# A nanobody against the helix and strand face of a DUF1257 protein

Alanine, valine and leucine side chains offer a binder shape but no hydrogen bonds, while histidine and asparagine may need polar partners when buried. This site, on a DUF1257 domain-containing protein from Paenibacillus, mixes both kinds across a helix, strands and loops. How can a nanobody's binding loops, the CDRs, suit them all?

Target sequence: MSHWVEKKTNFVDIETLAEACKLIGLTLTENERARGWNGNSIKAEYVIKLKGKYDIAFIQKDGRWDISADWYDGSVEKAIGKDGNNLKQAYTAAAALKVARAHGHPVEMQRTDNGEIKLVLTVGARG

Starting nanobody: EVQLVESGGGVVQPGGSLRLSCVASRILSDLDIMAWYRQTPGNQRDWLATIFLFDLKVYADSVKGRFTVSRDNAKNTVYLQMNSLRPEDTALYYCRDYILDYWGQGTLVTVSS

This is the structural model for those sequences.
């Protein structure tokens, strides 16, 4: 319990969160236990299972899915970035792609050399 | 809960200009996706412009070249600059937050001679 740290998010749509996980090479699973400090675990509606000691749980508060994990050994930060920022960027990219598809905008996601996500207009419309 | 507040609407003659503002109650960043819509009575809301991550901007054909979306994250504000206004631009204008899926209450623009 003393090592479980929650990070606030704007993750309101679980479909978008699942797609965000896929964009960064992770899988969002349902109704599993997330491993924590000192052999503890919690059951959560949504979990990312990681290879190291610790998993990532998503805890719903005020309509948002906040990140709950043990950040101590750096394995969670390696997976989703400082304060979850890589996952947060991926979520925004997934949301942008969903919006673009809904309106027929020719927008693609690209990664830069330093790992940032950028959106670019593409040649040729999509419907 | 009130999350987005539009302002800057009013009455303007054809050919005129207005700038609409949308102030968010949360901190905005370059990762946010914000949009402008408008609505006339009895019709669905029409999409006008979206500002995506890192200020990528897209516009509906009906307003391209006349309207410009922008944001000032220091003020938690998104803008719609409307130039060369026409009577058919008369509508209630809404701001939308695509991350939290919120709408504002709208600001009325009337373009009439």
């Amino acid at each position: 319990m003393s090592h479980w740290v929650e990070k606030k998010t704007n993750f309101v749509d679980i479909e978008t969160l699942a797609e965000a996980c896929k964009l960064i090479g992770l899988t969002l699973t349902e109704n599993e236990r997330a491993r924590g400090w000192n052999g503890n675990s919690i059951k959560a509606e949504y979990v990312i299972k990681l290879k190291g000691k610790y998993d990532i749980a998503f805890i719903q508060k005020d309509g948002r899915w906040d990140i709950s994990a043990d950040w101590y050994d750096g394995s969670v930060e390696k997976a989703i970035g400082k304060d979850g920022n890589n996952l947060k960027q991926a979520y925004t990219a997934a949301a942008a792609l969903k919006v673009a598809r809904a309106h027929g905008h020719p927008v693609e996601m690209q990664r830069t050399d330093n790992g940032e996500i950028k959106l670019v207009l593409t040649v040729g419309a999509r419907g | 809960e009130v999350q987005l507040v539009e302002s800057g609407g009013g009455v303007v003659q054809p050919g005129g200009s207005l700038r609409l503002s949308c102030v968010a109650s949360r901190i905005l960043s370059d990762l946010d996706i914000m949009a402008w819509y408008r609505q006339t009575p009895g019709n669905q809301r029409d999409w006008l412009a979206t500002i995506f991550l890192f200020d990528l901007k897209v516009y509906a054909d009906s307003v391209k070249g006349r309207f410009t979306v922008s944001r000032d994250n220091a003020k938690n504000t998104v803008y719609l600059q409307m130039n060369s206004l026409r009577p058919e631009d008369t509508a209630l204008y809404y701001c939308r937050d695509y991350i939290l899926d919120y709408w504002g209450q709208g600001t009325l623009v009337t373009v009439s001679s």

All structures and outcomes here are computed predictions, not laboratory measurements. Numbering runs sequentially along each chain rather than following an antibody scheme. Every swap is in the binder, and each variant is compared with the best so far, called the working design.

## The helix face and its borders

What does I33V do in CDR1? It is expected to leave affinity about the same. I33 rests on the target's helix at T92, A95 and A96, whereas the shorter valine keeps only A96. Binder D32 picks up target T92, perhaps compensating, though CDR3 loses some contacts. The working design keeps I33.

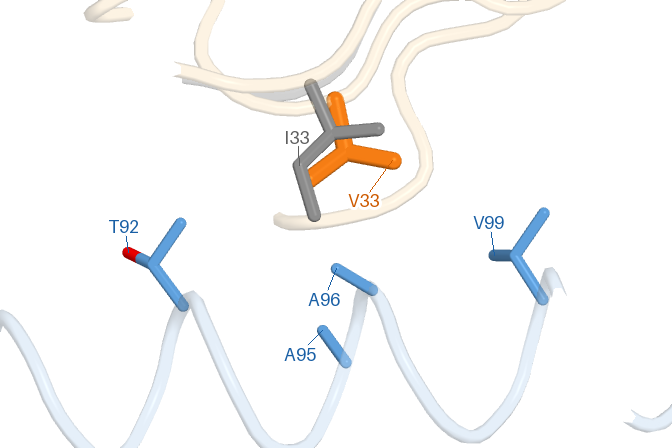
I33V beside target T92, A95, A96 and V99, with the old side chain gray, the new one orange and target residues blue. These views use one predicted model apiece and draw its polar contacts as dashes; the description keeps to bonds found in a majority of the models.

Can CDR2 take F52K with L53N? The pair is expected to reduce affinity sharply and is set aside. F52 covers target A96, V99 and L119, and L53 lies against target T92 and L119. The variant has no reliable pose, plausibly because charged and polar groups gain little from this greasy surface.

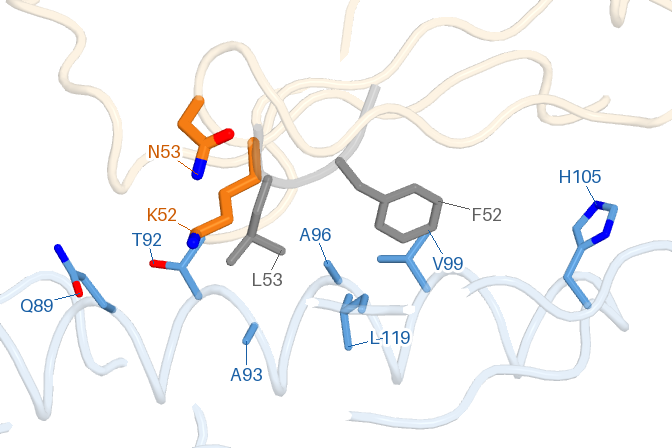
F52K and L53N near target T92, A96, V99 and L119.

How do L31N in CDR1 and Y98F in CDR3 fare? A large reduction in affinity is expected, so neither stays. L31 touches target Q89, and its backbone hydrogen-bonds to target T92. Y98 leans on target V99 and hydrogen-bonds to target H103. Phenylalanine lacks the hydroxyl, but with two swaps and an uncertain pose, the cause remains open.

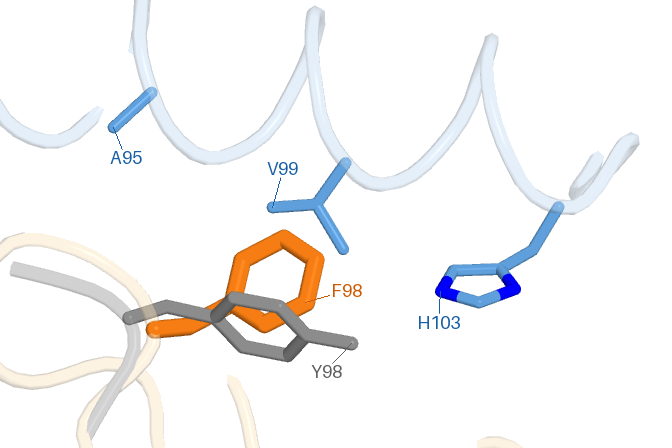
Y98F near target A95, V99 and H103, overlaid on the earlier pose.

What about F52L with L100A in CDR3? This variant is expected to reduce affinity and is dropped. Both side chains shrink, which may weaken the cover that F52 gives the helix and the packing of L100 against target N10 and R64. No dependable pose is available to check either idea.

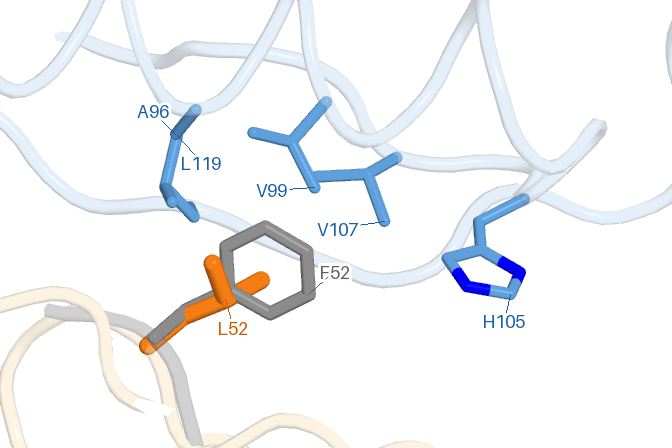
F52L near target A96, V99 and L119, overlaid on the earlier pose.

What follows from L31K and L100R? Lower affinity is expected, and both leucines remain. The swaps bring positive charge to positions beside target Q89 and R64, respectively. Repulsion between the arginines is conceivable, but the model cannot place this variant with confidence.

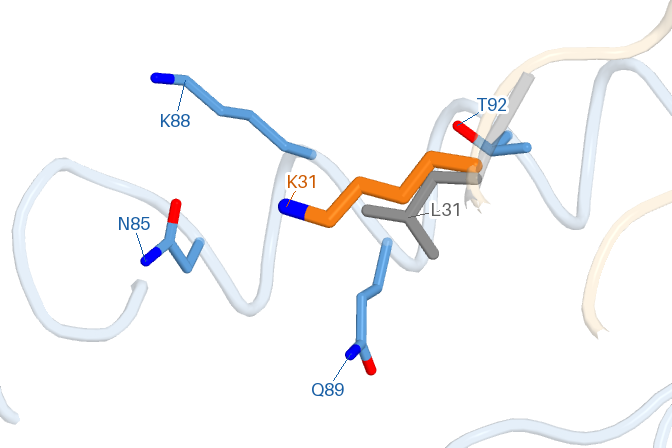
L31K near target K88, Q89 and T92, overlaid on the earlier pose.

And F54A in CDR2, paired with Y98F? Together they are expected to reduce affinity greatly, leaving the working design unchanged. F54 only grazes target I117, while Y98 meets target V99 and H103. The new pose is unresolved. Y98F is a suspect, being shared with the L31N variant, but it is never tested alone.

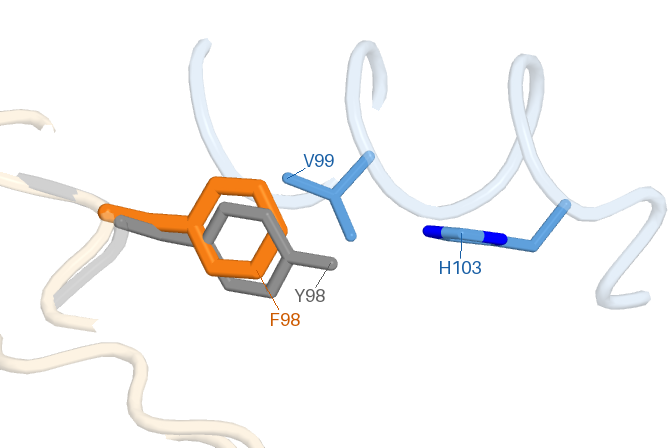
Y98F beside target V99 and H103, overlaid on the earlier pose.

What does F52Y do on its own? It is expected to enhance affinity and enters the working design. The ring still covers target A96 and V99, trades L119 for A100 and V107, and now hydrogen-bonds to H105. Binder W47 loses target H103, and binder I99 loses target N10. Tyrosine probably suits this spot because its ring covers nonpolar surface while its hydroxyl can reach a histidine at the edge.

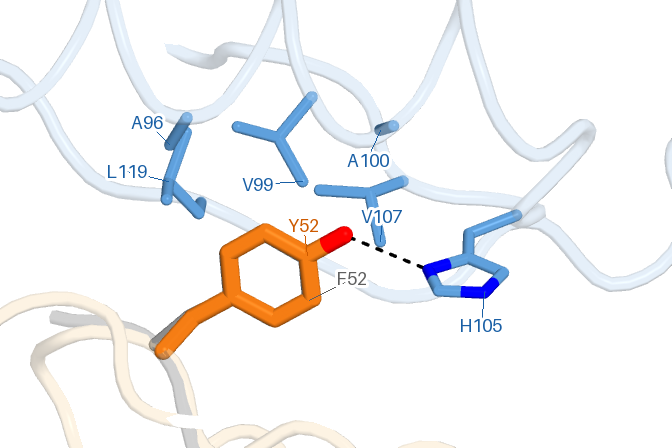
F52Y among target A96, V99, A100, H105, V107 and L119.

How does this design respond to L31I plus I33V? Enhanced affinity is expected, and both swaps carry forward. Position 31 now has no steady target contact as either leucine or isoleucine. V33 keeps target A96 but gives up A95, and binder Y98 gains packing against target H103. These shifts do not clearly explain the gain. I33V alone was neutral, but that was before F52Y, so L31I cannot take sole credit.

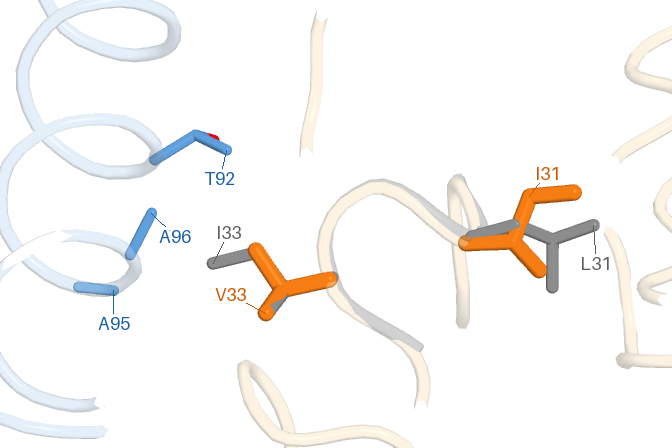
L31I and I33V near target T92, A95 and A96.

What happens with V33R and, in CDR3, I99V? The expected result is a steep reduction in affinity, and neither is kept. V33 sits against target A96, and I99 against target T92. Arginine may be too long and too charged for a space that accepts valine or isoleucine, although the variant has no trustworthy pose and I99V may contribute.

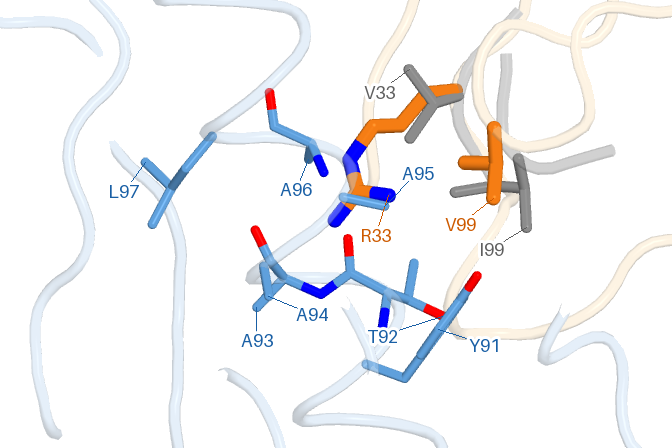
V33R and I99V near target T92, A95 and A96, overlaid on the earlier pose.

Is there room for Y52D with F54M? This pair is expected to reduce affinity severely and is discarded. Aspartate replaces the broad ring of Y52 with a short, charged group facing target A96, V99, A100 and V107. Methionine removes the ring of F54, which by now lies on target K118 and L119. Either could matter, and the resulting pose is uncertain.

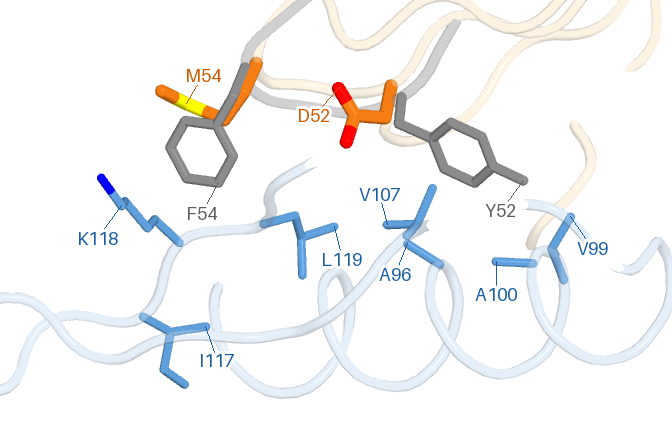
Y52D and F54M near target A96, V99, V107, K118 and L119, overlaid on the earlier pose.

## The target's loops and the interface rim

What comes of D30G and D32L in CDR1? Affinity is expected to fall a long way, so both aspartates stay. D30 brushes target N10, while glycine makes no steady contact. L32 meets target T92 just as D32 does, but binder Y98 loses its hydrogen bond to target H103. The local changes seem too small for the effect, so altered loop shape may be involved.

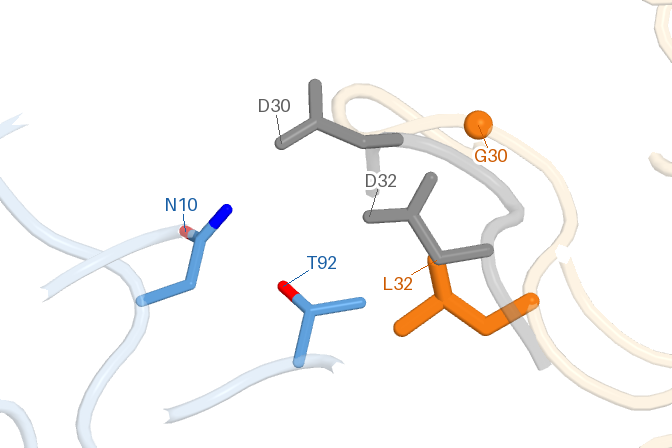
D30G and D32L near target N10 and T92.

How does V58G in CDR2 compare? It is expected to reduce affinity and is not adopted. Valine packs against target H105, which glycine scarcely reaches. Binder W47 gains target H103, but binder Y52 loses target V107 and binder Y98 loses its packing on H103. The valine side chain may therefore help seat its neighbours.

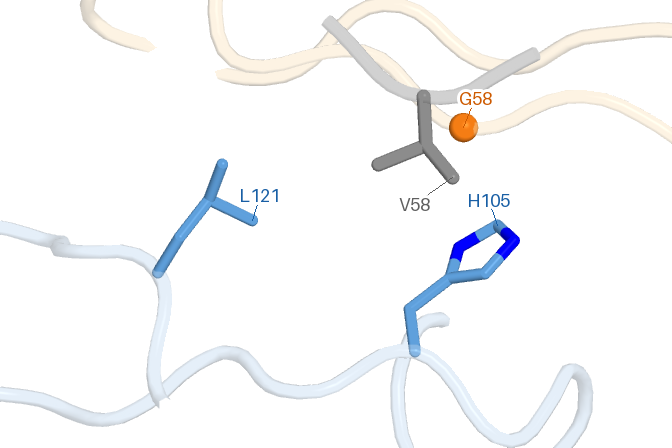
V58G near target H105 and L121.

What is the effect of Y102N in CDR3? A large drop in affinity is expected, and tyrosine remains. Neither side chain steadily touches the target, yet the interface rearranges. Binder I31 gains contact with target T92, and binder Y37 hydrogen-bonds to target H103. Meanwhile, binder D32 leaves target T92, and binder F54 leaves target K118 and L119. Y102 may support the binding loops indirectly.

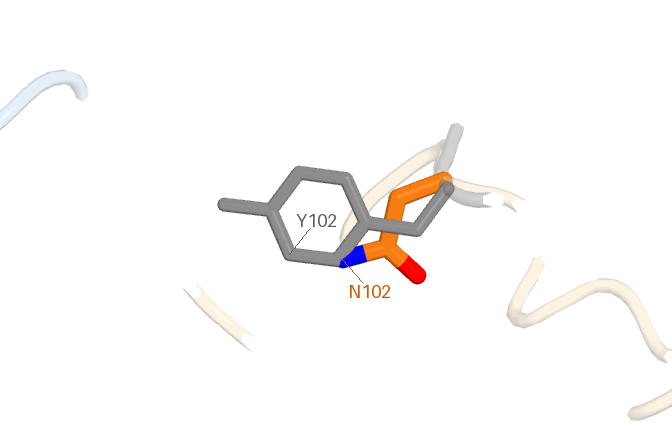
Y102N, with no target residue close enough to be drawn.

What if CDR3 carries Y98D and L100M? The combination is expected to enhance affinity, and both swaps join the working design. D98 keeps target V99 but loses tyrosine's packing and hydrogen bond with H103, so that bond is dispensable here. M100 keeps target N10 and adds V12, while binder I99 gains target A95. Flexible methionine may fit the target's loop better, but neither swap is isolated.

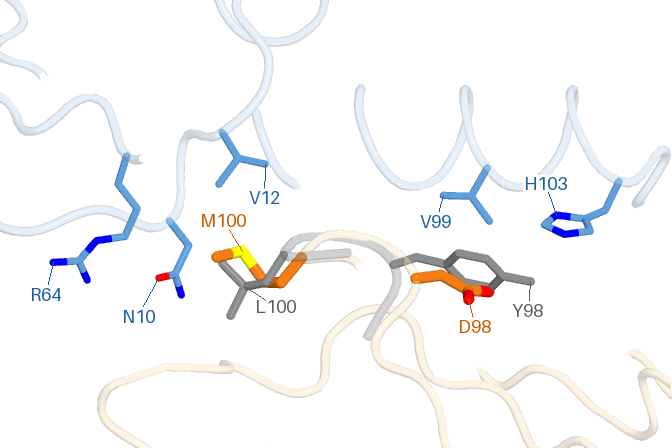
Y98D and L100M near target N10, V12, R64, V99 and H103.

## The strand and the neighbouring helix

How does L56P in CDR2 fare? It is expected to reduce affinity substantially, so leucine stays. Both residues pack along target L119, V120 and L121, and binder V58 even gains target P106. The losses are farther away: binder D30 loses its hydrogen bond to target N10, binder M100 leaves N10, and binder V33 leaves target V99. Proline's constrained backbone may shift how the whole nanobody sits.

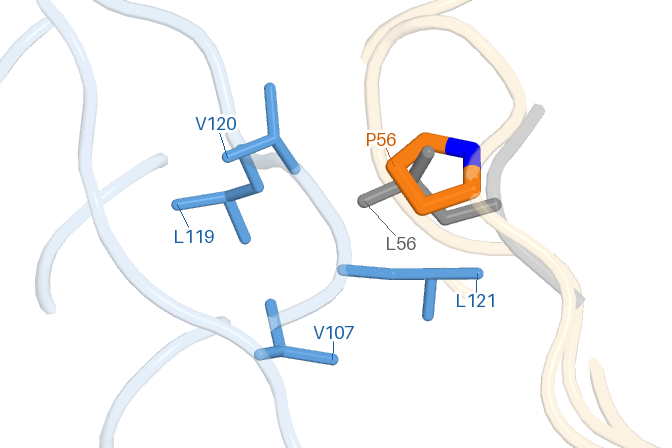
L56P beside target V107, L119, V120 and L121.

What about D30N with F54I? Much lower affinity is expected, and the pair is left out. D30 hydrogen-bonds to target N10, and F54 rests on target K118 and L119. Asparagine can still form hydrogen bonds but lacks the charge, and isoleucine lacks the flat ring. Without a reliable pose, their effects cannot be separated.

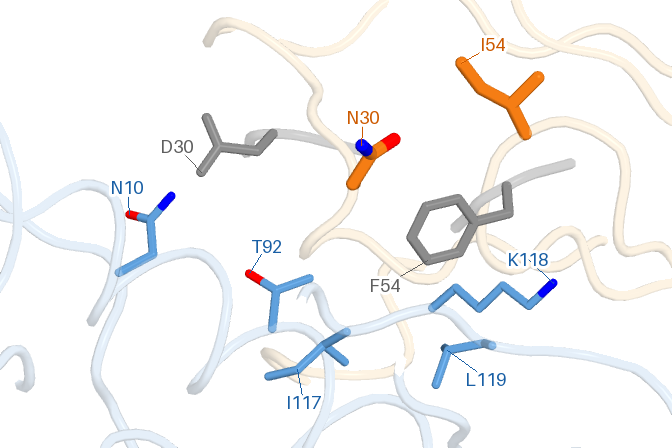
D30N and F54I near target N10, K118 and L119, overlaid on the earlier pose.

Where do L53N and I99T lead? They are expected to reduce affinity heavily, and the working design stands. L53 bridges target T92 and L119, and I99 packs against target A95. Both swaps add polarity at largely nonpolar contacts, a plausible cost, though the model finds no convincing pose.

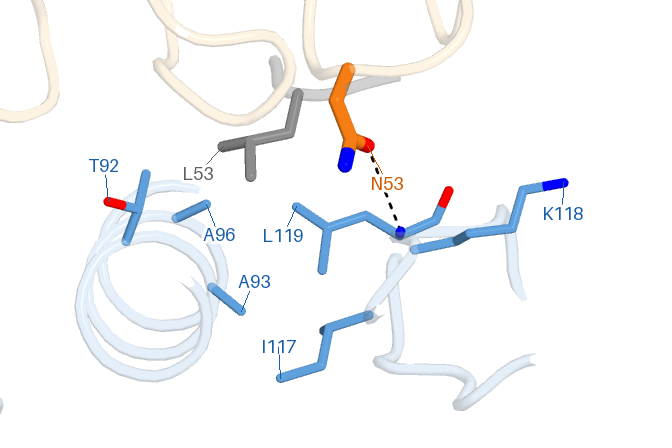
L53N near target T92, A96 and L119.

## The whole interface

The best design carries L31I, I33V, F52Y, Y98D and L100M. It has a confidently modelled interface and is expected to bind far more tightly than the starting nanobody.

Final nanobody: EVQLVESGGGVVQPGGSLRLSCVASRILSDIDVMAWYRQTPGNQRDWLATIYLFDLKVYADSVKGRFTVSRDNAKNTVYLQMNSLRPEDTALYYCRDDIMDYWGQGTLVTVSS

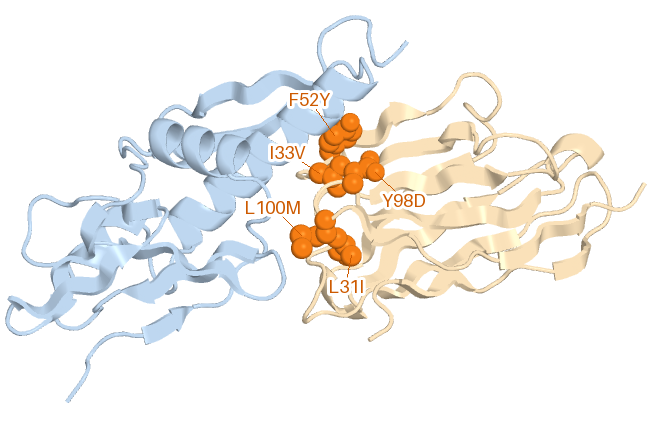
The final complex, with the target pale blue, the binder pale orange and side chains that differ from the start as orange spheres.

The predictions favor nonpolar cover over the target's helix and strand, with polar partners at the edges. The clearest preference is tyrosine at binder position 52, covering target A96, V99, A100 and V107 while hydrogen-bonding to H105. Binder V33 and I99 add compact packing on the helix, and binder V58 and framework W47 rest against target H105. Along target K118 to L121, the favored binder residues are the hydrophobic L53, F54 and L56.

Around the rim, the favored design places binder D30 at target N10, D32 at target T92, D98 at target V99, and M100 against target N10 and V12. Evidence for these comes from paired swaps and is less certain.

The predictions argue against proline at binder position 56, glycine at 58 and asparagine at 102, even though Y102 makes no steady target contact. More tentatively, they discourage charge at binder positions 33 and 52, polar side chains at 53 and 99, and removing the ring at 54.